User: A glutamate on a helix of this bacterial GNAT family N-acetyltransferase stands out beside a run of alanines. How does the starting nanobody meet that surface?

Target: MAAIEIHPATPERWSDLERLFGPNGANSGCWCMWWRLTRSEWSAARGAGARAMLKRLVKRGAPPPGLLAYVAGDCVGWCALAPRVDYPVLDRSRNLAPVDDAPVWSLTCFFVKRGWRRKGVTAALIAGAIAAAREAGAPMLEAYPWDPHGAKSSGTVFTGLASTFERLGFREVARRAPQRPILRLRL

Starting nanobody: QVQLQESGGGLVQPGGSLRLSCAASGRTFSAPAWSWFRQAPGKEREFVAVAEDSKGPKFYADSVQGRFTVSRDDAKNTVYLQMNSLKPEDTAVYYCAILTRIEKGSYVFYWGQGTQVTVSA

Predicted complex (target, then binder):
Amino acid sequence: MAAIEIHPATPERWSDLERLFGPNGANSGCWCMWWRLTRSEWSAARGAGARAMLKRLVKRGAPPPGLLAYVAGDCVGWCALAPRVDYPVLDRSRNLAPVDDAPVWSLTCFFVKRGWRRKGVTAALIAGAIAAAREAGAPMLEAYPWDPHGAKSSGTVFTGLASTFERLGFREVARRAPQRPILRLRL
Amino acid sequence: QVQLQESGGGLVQPGGSLRLSCAASGRTFSAPAWSWFRQAPGKEREFVAVAEDSKGPKFYADSVQGRFTVSRDDAKNTVYLQMNSLKPEDTAVYYCAILTRIEKGSYVFYWGQGTQVTVSA
Repeated sequence: MAAIEIHPATPERWSDLERLFGPNGANSGCWCMWWRLTRSEWSAARGAGARAMLKRLVKRGAPPPGLLAYVAGDCVGWCALAPRVDYPVLDRSRNLAPVDDAPVWSLTCFFVKRGWRRKGVTAALIAGAIAAAREAGAPMLEAYPWDPHGAKSSGTVFTGLASTFERLGFREVARRAPQRPILRLRL
Repeated sequence: QVQLQESGGGLVQPGGSLRLSCAASGRTFSAPAWSWFRQAPGKEREFVAVAEDSKGPKFYADSVQGRFTVSRDDAKNTVYLQMNSLKPEDTAVYYCAILTRIEKGSYVFYWGQGTQVTVSA
């Protein structure tokens, strides 16, 4: 039985993350920068620009911009985890604007290596994110998953499925877009 | 090396009950989070229940709320899932899982081997 190790994306782990995202930068050159950039900035930076921005965040060290999952020494997964204030695009979104003034940490993006999907890596990453946020003293986690409501699963599930988050006590606190609930877990 | 071994699966009629066990070997964990998941053929592995630390809250998927109960015996390093009022849609391989800390900011997550539960008339 393979263990899944969960580690913060520290400077010395940048090459693992870079290799994980590969030449496609996870999905179409995103490098998980979607929630940190306006649409105009995203269009200009996608690819090499987004890679450089993520590299800078990782190399700054603290707080790490996310977590990496490893099996037998191979980096096979990623999730973005940071205080909500690091994602200013969320505050400008009509559908994802703040629910209240509570300080939260956000889980915004997942990537799992092809071949490792449907093998519990995302569940391990969420469990690790809960533990890491607790250890960092965060009072609450927030997530913006896709909820298909009986529709087929979507190719935009990089934010995770709502059912995946509900497993560990995440509860819906708002739903301004029918398929994009805001979920929270008090820590 | 930690190993998780589920037991107690089997064939049961609708409306019946089963109790699953999952024992951890290799070492004792301080305040681990114990979870149950299940996976039906062709579907994603889905959450069933979690018992965080010994004093922490327990959480359940909506589909099993009120029918399933998770409990833990820390002295035996074991977690249980009591499944009542079973339905055909509960048919799946059931997995336990543990998350434990290895150092500040780093954790290890273990999956069990799985045990088959089949609910059929």

Advisor: The binder's CDR3 engages that glutamate, target Glu135, covers the alanines and pairs backbones with the target's N-terminal strand. Numbering is sequential along each chain, without an antibody scheme. Every outcome here is computed from predicted structures, and nothing is measured.

User: What comes of a trial with binder mutations p.Ser30Gly, p.Gly105Leu and p.Phe109Leu?

Advisor: Predicted binding is far weaker. Originally, binder Phe109 rests on target Ala124 and Ala127, Gly105 hydrogen-bonds through its backbone to target Glu135, and Ser30 has no lasting contact. The variant cannot be placed reliably, so contacts cannot identify the cause.

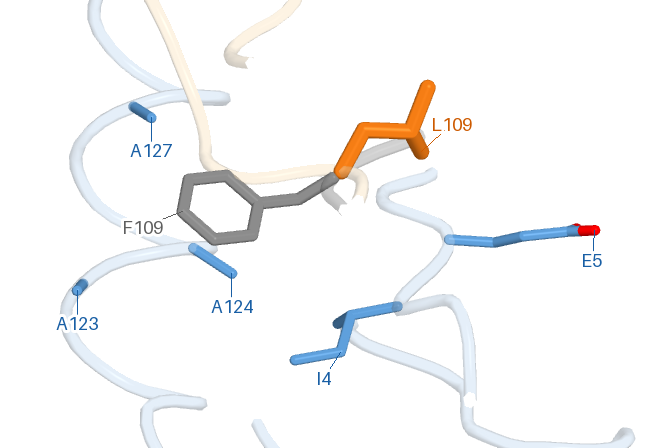
Mutation p.Phe109Leu is overlaid on the earlier pose near target Ala124 and Ala127, with the old side chain gray, the new orange and target residues blue. Only one of the repeated predictions is pictured each time, with dashes for its possible hydrogen bonds; the text goes by what most predictions agree on, which may be fewer bonds.

User: What about p.Ile102Leu, p.Tyr107Ile, p.Phe109Tyr and p.Tyr110Val?

Advisor: The calculation heavily disfavors them. Binder Tyr107 and Phe109 originally pair backbones with target Ile6 and Ile4. The variant docks differently, with Ile107 against target His149 and Pro178, and Tyr109 against target Pro148 and Ala151. The original aromatic residues may together hold CDR3 in register.

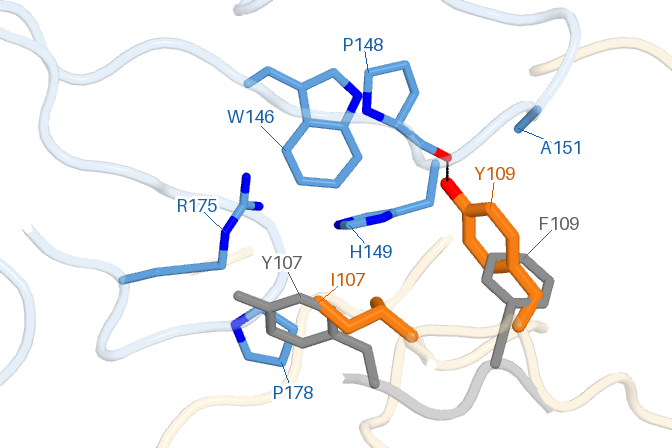
Mutations p.Tyr107Ile and p.Phe109Tyr appear near target Pro148, His149 and Pro178, with the old binder overlaid on the new pose.

User: And p.Ile102Thr, p.Lys104Pro and p.Phe109Leu?

Advisor: Predicted binding is weaker. Binder Leu109 keeps the backbone pairing but no longer reaches target Ala127, and binder Leu99 and Trp111 also lose packing. Positions 102 and 104 make little contact before or after.

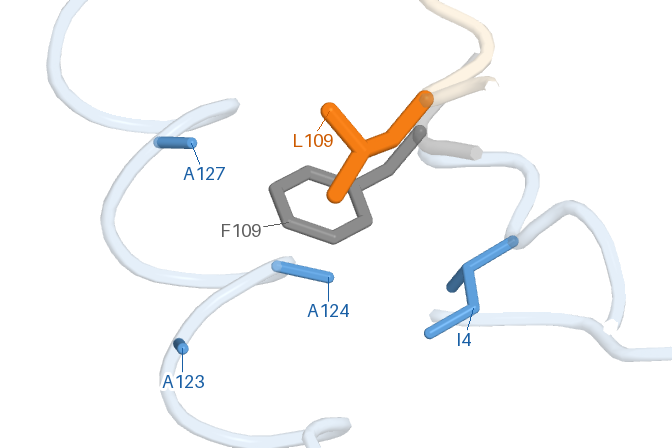
Mutation p.Phe109Leu is shown with target Ile4, Ala124 and Ala127.

User: What does p.Phe109Leu do alone?

Advisor: It is disfavored relative to the start, still the running best. Again contact with target Ala127 goes, and binder Trp111 leaves target Gly120 and Ala123. Such small residues offer a shallow surface, which a broad ring probably covers better than leucine.

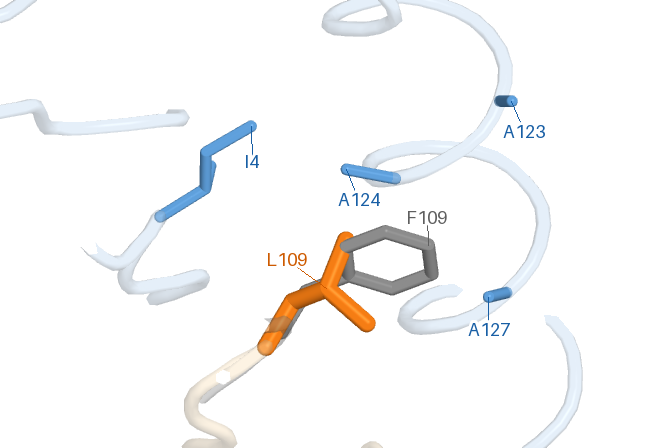
Mutation p.Phe109Leu sits beside target Ala123, Ala124 and Ala127.

User: How about p.Phe59Tyr, p.Arg101His, p.Ile102Leu and p.Tyr107Glu?

Advisor: This set is strongly disfavored, and no dependable pose emerges. In the running best, binder Arg101 forms a salt bridge with target Glu135, and binder Tyr107 hydrogen-bonds to it. Histidine is shorter and mostly neutral, while glutamate could repel that acid, though neither mutation is isolated.

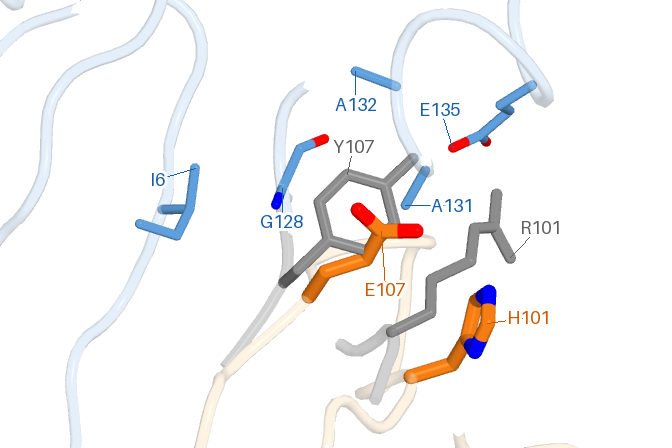
Mutations p.Tyr107Glu and p.Arg101His are overlaid on the earlier pose near target Ala131, Ala132 and Glu135.

User: What happens with p.Gly105Phe?

Advisor: Predicted binding is stronger, making this the running best. Binder residue 105 keeps its backbone hydrogen bond to target Glu135, and its new ring lies against target Pro8, Ala132, Glu135 and Ala136. Binder Tyr107 also gains packing with target Ile6. The ring seems to fill space between strand and helix that glycine leaves empty.

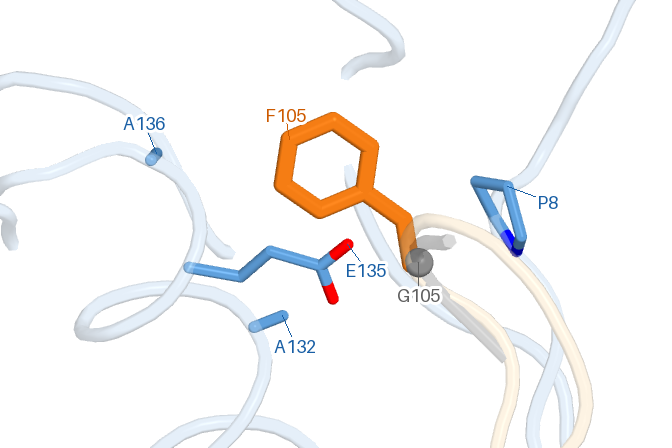
Mutation p.Gly105Phe is shown among target Pro8, Ala132, Glu135 and Ala136.

User: And adding p.Thr28Val, p.Leu99Asp and p.Lys104Pro?

Advisor: That gives much weaker predicted binding. Binder Leu99 covers target Ala127 and Gly128, whereas Asp99 holds no stable contact, and the salt bridge from binder Glu44 to target Arg118 disappears. The other mutated positions hardly engage, so a charge facing a nonpolar patch is the likeliest explanation.

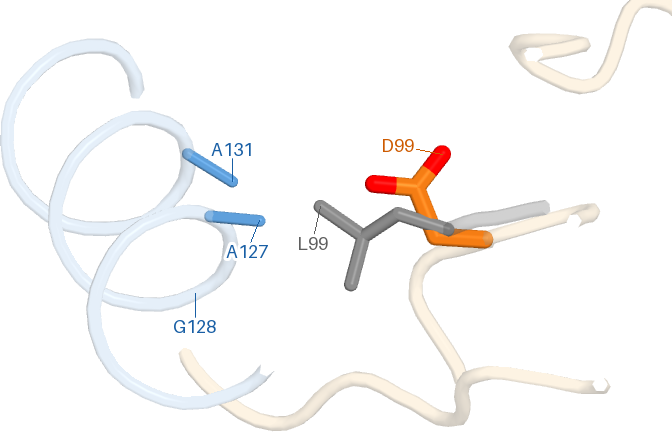
Mutation p.Leu99Asp appears with target Ala127, Gly128 and Ala131.

User: What of p.Leu99Met, p.Phe105Lys, p.Phe109Trp and p.Tyr110Phe?

Advisor: They are disfavored by a wide margin. All replace binder residues that lie against the target's helix or strand. Disturbed nonpolar packing is plausible, but without a trustworthy pose the new contacts are unknown.

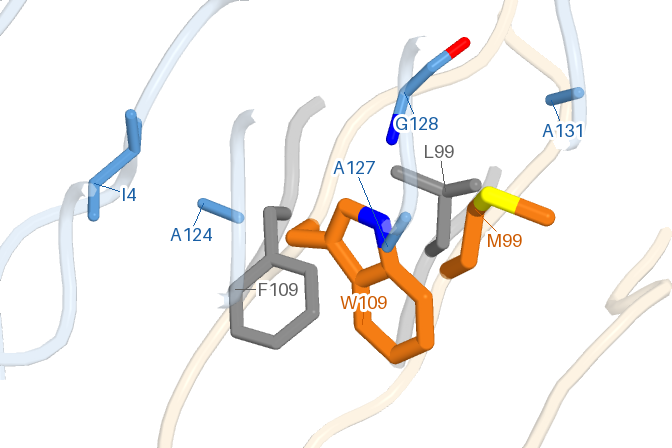
Mutations p.Phe109Trp and p.Leu99Met are overlaid on the earlier pose by target Ala124, Ala127 and Gly128.

User: How do p.Ala33Gln, p.Glu52Tyr, p.Lys55Asp and p.Val108Thr fare?

Advisor: The calculation favors them, and all join the running best. In CDR1, Gln33 newly reaches target Ala127 and hydrogen-bonds to its backbone. In CDR2, Tyr52 trades a salt bridge with target Arg134 for packing against it and Ile130, while binder Asp53 takes over the bridge. Binder Asp55 makes no lasting contact, and Thr108 only grazes the strand. Broader coverage of the helix may explain the gain, which belongs to the set.

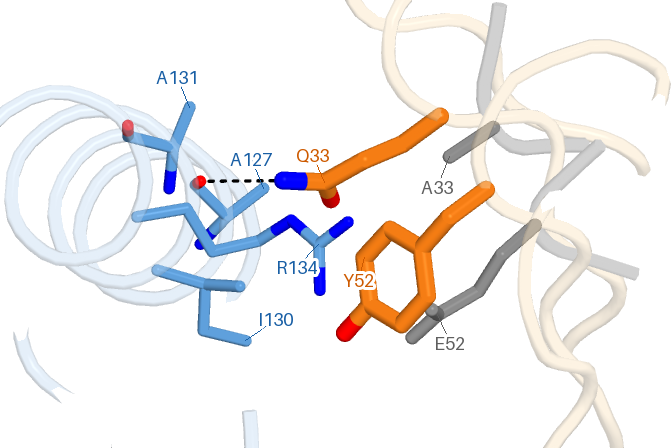
Mutations p.Glu52Tyr and p.Ala33Gln are shown with target Ala127, Ile130 and Arg134.

User: What follows from p.Tyr52Val?

Advisor: Predicted binding weakens. Binder Val52 loses target Ile130 and scarcely reaches Arg134. Binder Gln33 also lets go of the helix, and the Asp53 salt bridge is lost, suggesting that the larger tyrosine supports its neighbors too.

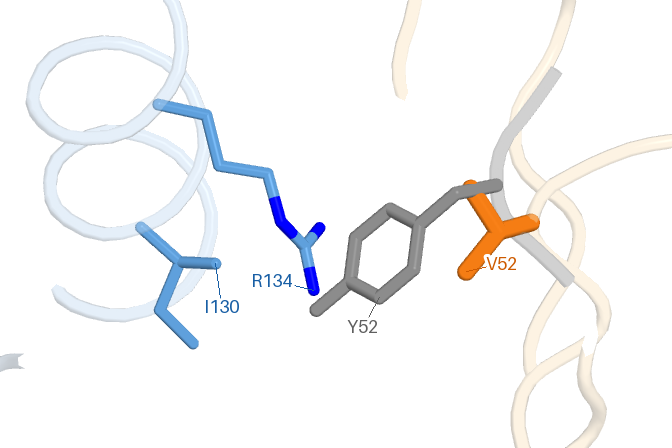
Mutation p.Tyr52Val appears beside target Ile130 and Arg134.

User: And p.Pro57Arg?

Advisor: Predicted binding is about the same, so the running best keeps proline. Binder Pro57 just brushes target Arg134, while Arg57 contacts target Leu187 and hydrogen-bonds to its backbone. It also brings positive charge near Arg134, which may cancel the benefit.

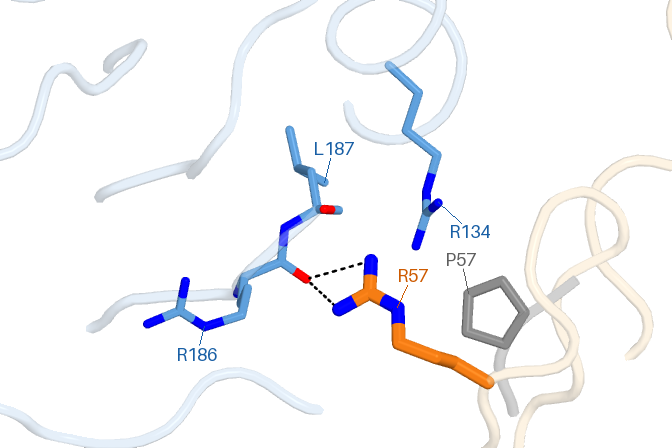
Mutation p.Pro57Arg is drawn with target Arg134, Arg186 and Leu187.

User: What about p.Pro57Val, p.Leu99Phe and p.Tyr107Phe?

Advisor: The combination is sharply disfavored and has no reliable placement. Phenylalanine lacks the hydroxyl through which binder Tyr107 can bond to target Glu135 and the backbone of Ala131 and Ala132. A ring at binder position 99 might also crowd target Ala127. This trial cannot separate those possibilities.

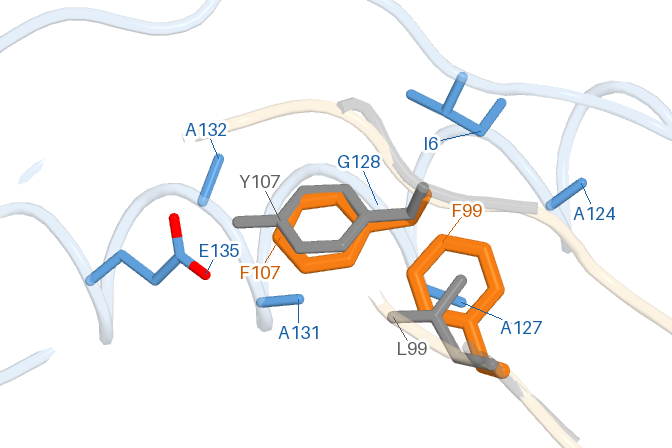
Mutations p.Tyr107Phe and p.Leu99Phe appear with target Ala127, Ala131, Ala132 and Glu135.

User: How does p.Phe105Leu compare?

Advisor: The calculation shows no clear preference, and Phe105 stays. Binder Leu105 still covers target Pro8 and Ala132, losing Glu135 but reaching Pro64, while binder Tyr107 gives up some helix contact. A sizable nonpolar side chain apparently suffices here, aromatic or otherwise.

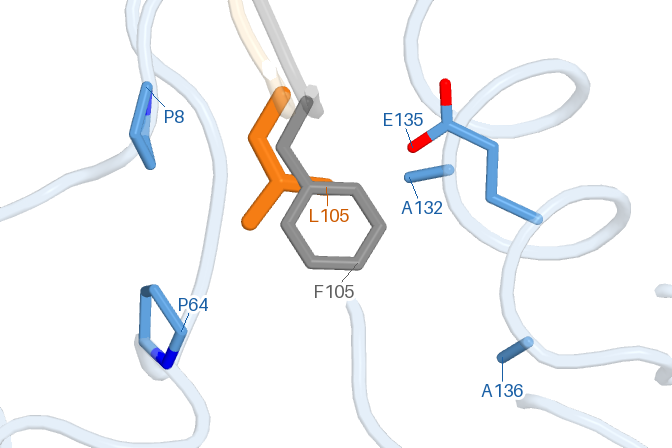
Mutation p.Phe105Leu sits among target Pro8, Pro64 and Ala132.

User: And p.Ser30Asn, p.Phe105Gly and p.Phe109Leu?

Advisor: Together they weaken predicted binding. Binder Gly105 gives up the packing around target Pro8 and Ala132, Leu109 loses target Ala127, and Asn30 stays uninvolved. Backbone hydrogen bonds survive at both CDR3 positions, pointing to lost side-chain coverage, as the single mutations also suggest.

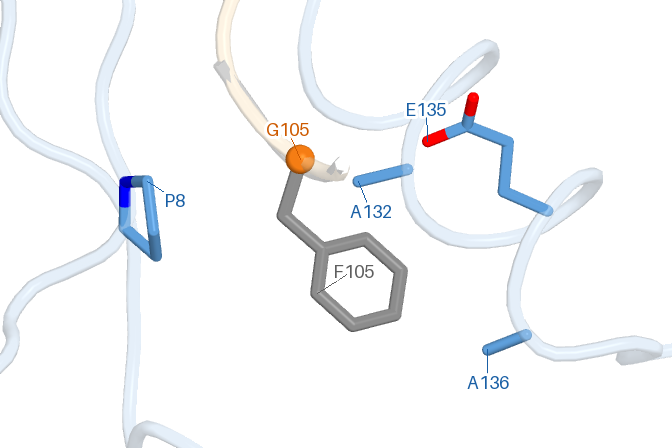
Mutation p.Phe105Gly is shown with target Pro8, Ala132 and Glu135.

User: What comes of p.Tyr52His, p.Arg101Leu, p.Phe109Trp and p.Tyr110Lys?

Advisor: Predicted binding is much weaker. Binder Leu101 cannot keep the salt bridge to target Glu135, and Lys110 leaves target Ala3. Binder His52 hydrogen-bonds to target Arg134 but loses Ile130. Binder Trp109 retains the old ring's contacts, so the losses may lie mainly elsewhere.

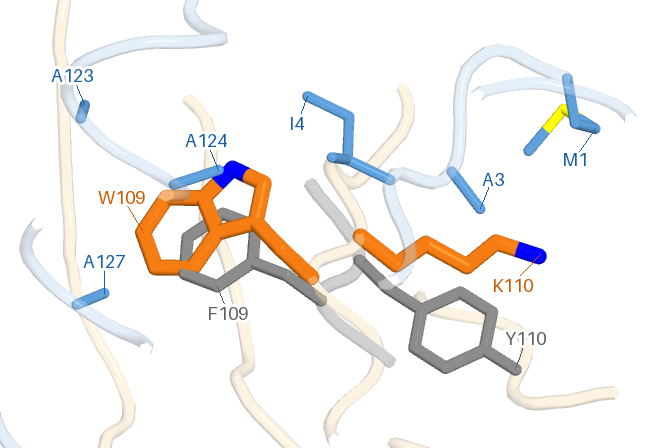
Mutations p.Phe109Trp and p.Tyr110Lys appear with target Met1, Ala3, Ile4 and Ala124.

User: How about p.Pro32Leu, p.Pro57Arg and p.Lys104Asn?

Advisor: This set is favored and becomes the running best. Binder Asn104 settles against target Glu135, which lysine only skims, and Leu32 now lightly touches target Ala131. Binder Arg57 bonds to the backbone of target Arg186 despite nearby positive charges, and Tyr52 gains a hydrogen bond to the backbone of target Leu168. Since p.Pro57Arg alone changes little, the gain probably needs one or both companions.

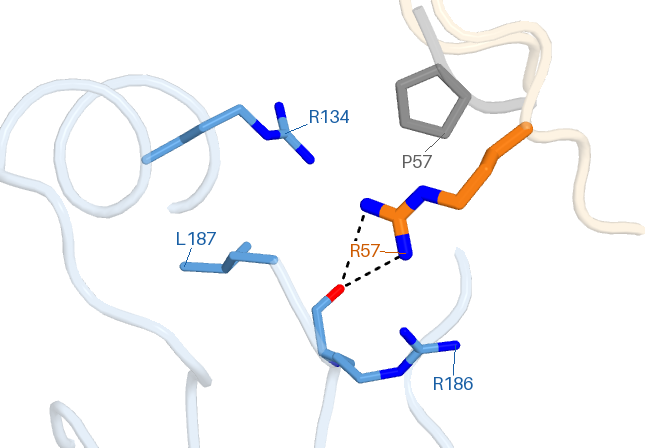
Mutation p.Pro57Arg is shown near target Arg134, Arg186 and Leu187.

User: Which design is best overall?

Advisor: The one carrying p.Pro32Leu, p.Ala33Gln, p.Glu52Tyr, p.Lys55Asp, p.Pro57Arg, p.Lys104Asn, p.Gly105Phe and p.Val108Thr. Its predicted binding is far stronger than the start's, with a confidently modelled interface.

Final nanobody: QVQLQESGGGLVQPGGSLRLSCAASGRTFSALQWSWFRQAPGKEREFVAVAYDSDGRKFYADSVQGRFTVSRDDAKNTVYLQMNSLKPEDTAVYYCAILTRIENFSYTFYWGQGTQVTVSA

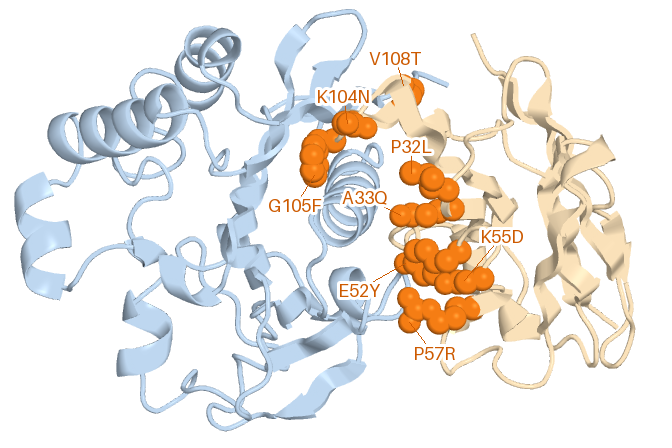
The whole final complex shows the target in pale blue, the binder in pale orange and side chains that differ from the start as orange spheres.

User: What does this target want from a binder?

Advisor: The predictions favor a CDR3 that pairs with target Ile4 and Ile6 and spreads large side chains over the alanine-rich helix. Single mutations give the clearest preferences in the binder: phenylalanine over leucine at 109, phenylalanine or leucine over glycine at 105, and tyrosine over valine at 52.

With less certainty, combined mutations support keeping binder Leu99 on the nonpolar patch and Arg101 and Tyr107 at target Glu135. Framework residues Phe37, Phe47 and Trp111 add modelled packing, though no trial varies them. The predictions argue against shrinking the rings at 52 and 109, placing acids at 99 or 107, or replacing several CDR3 anchors at once.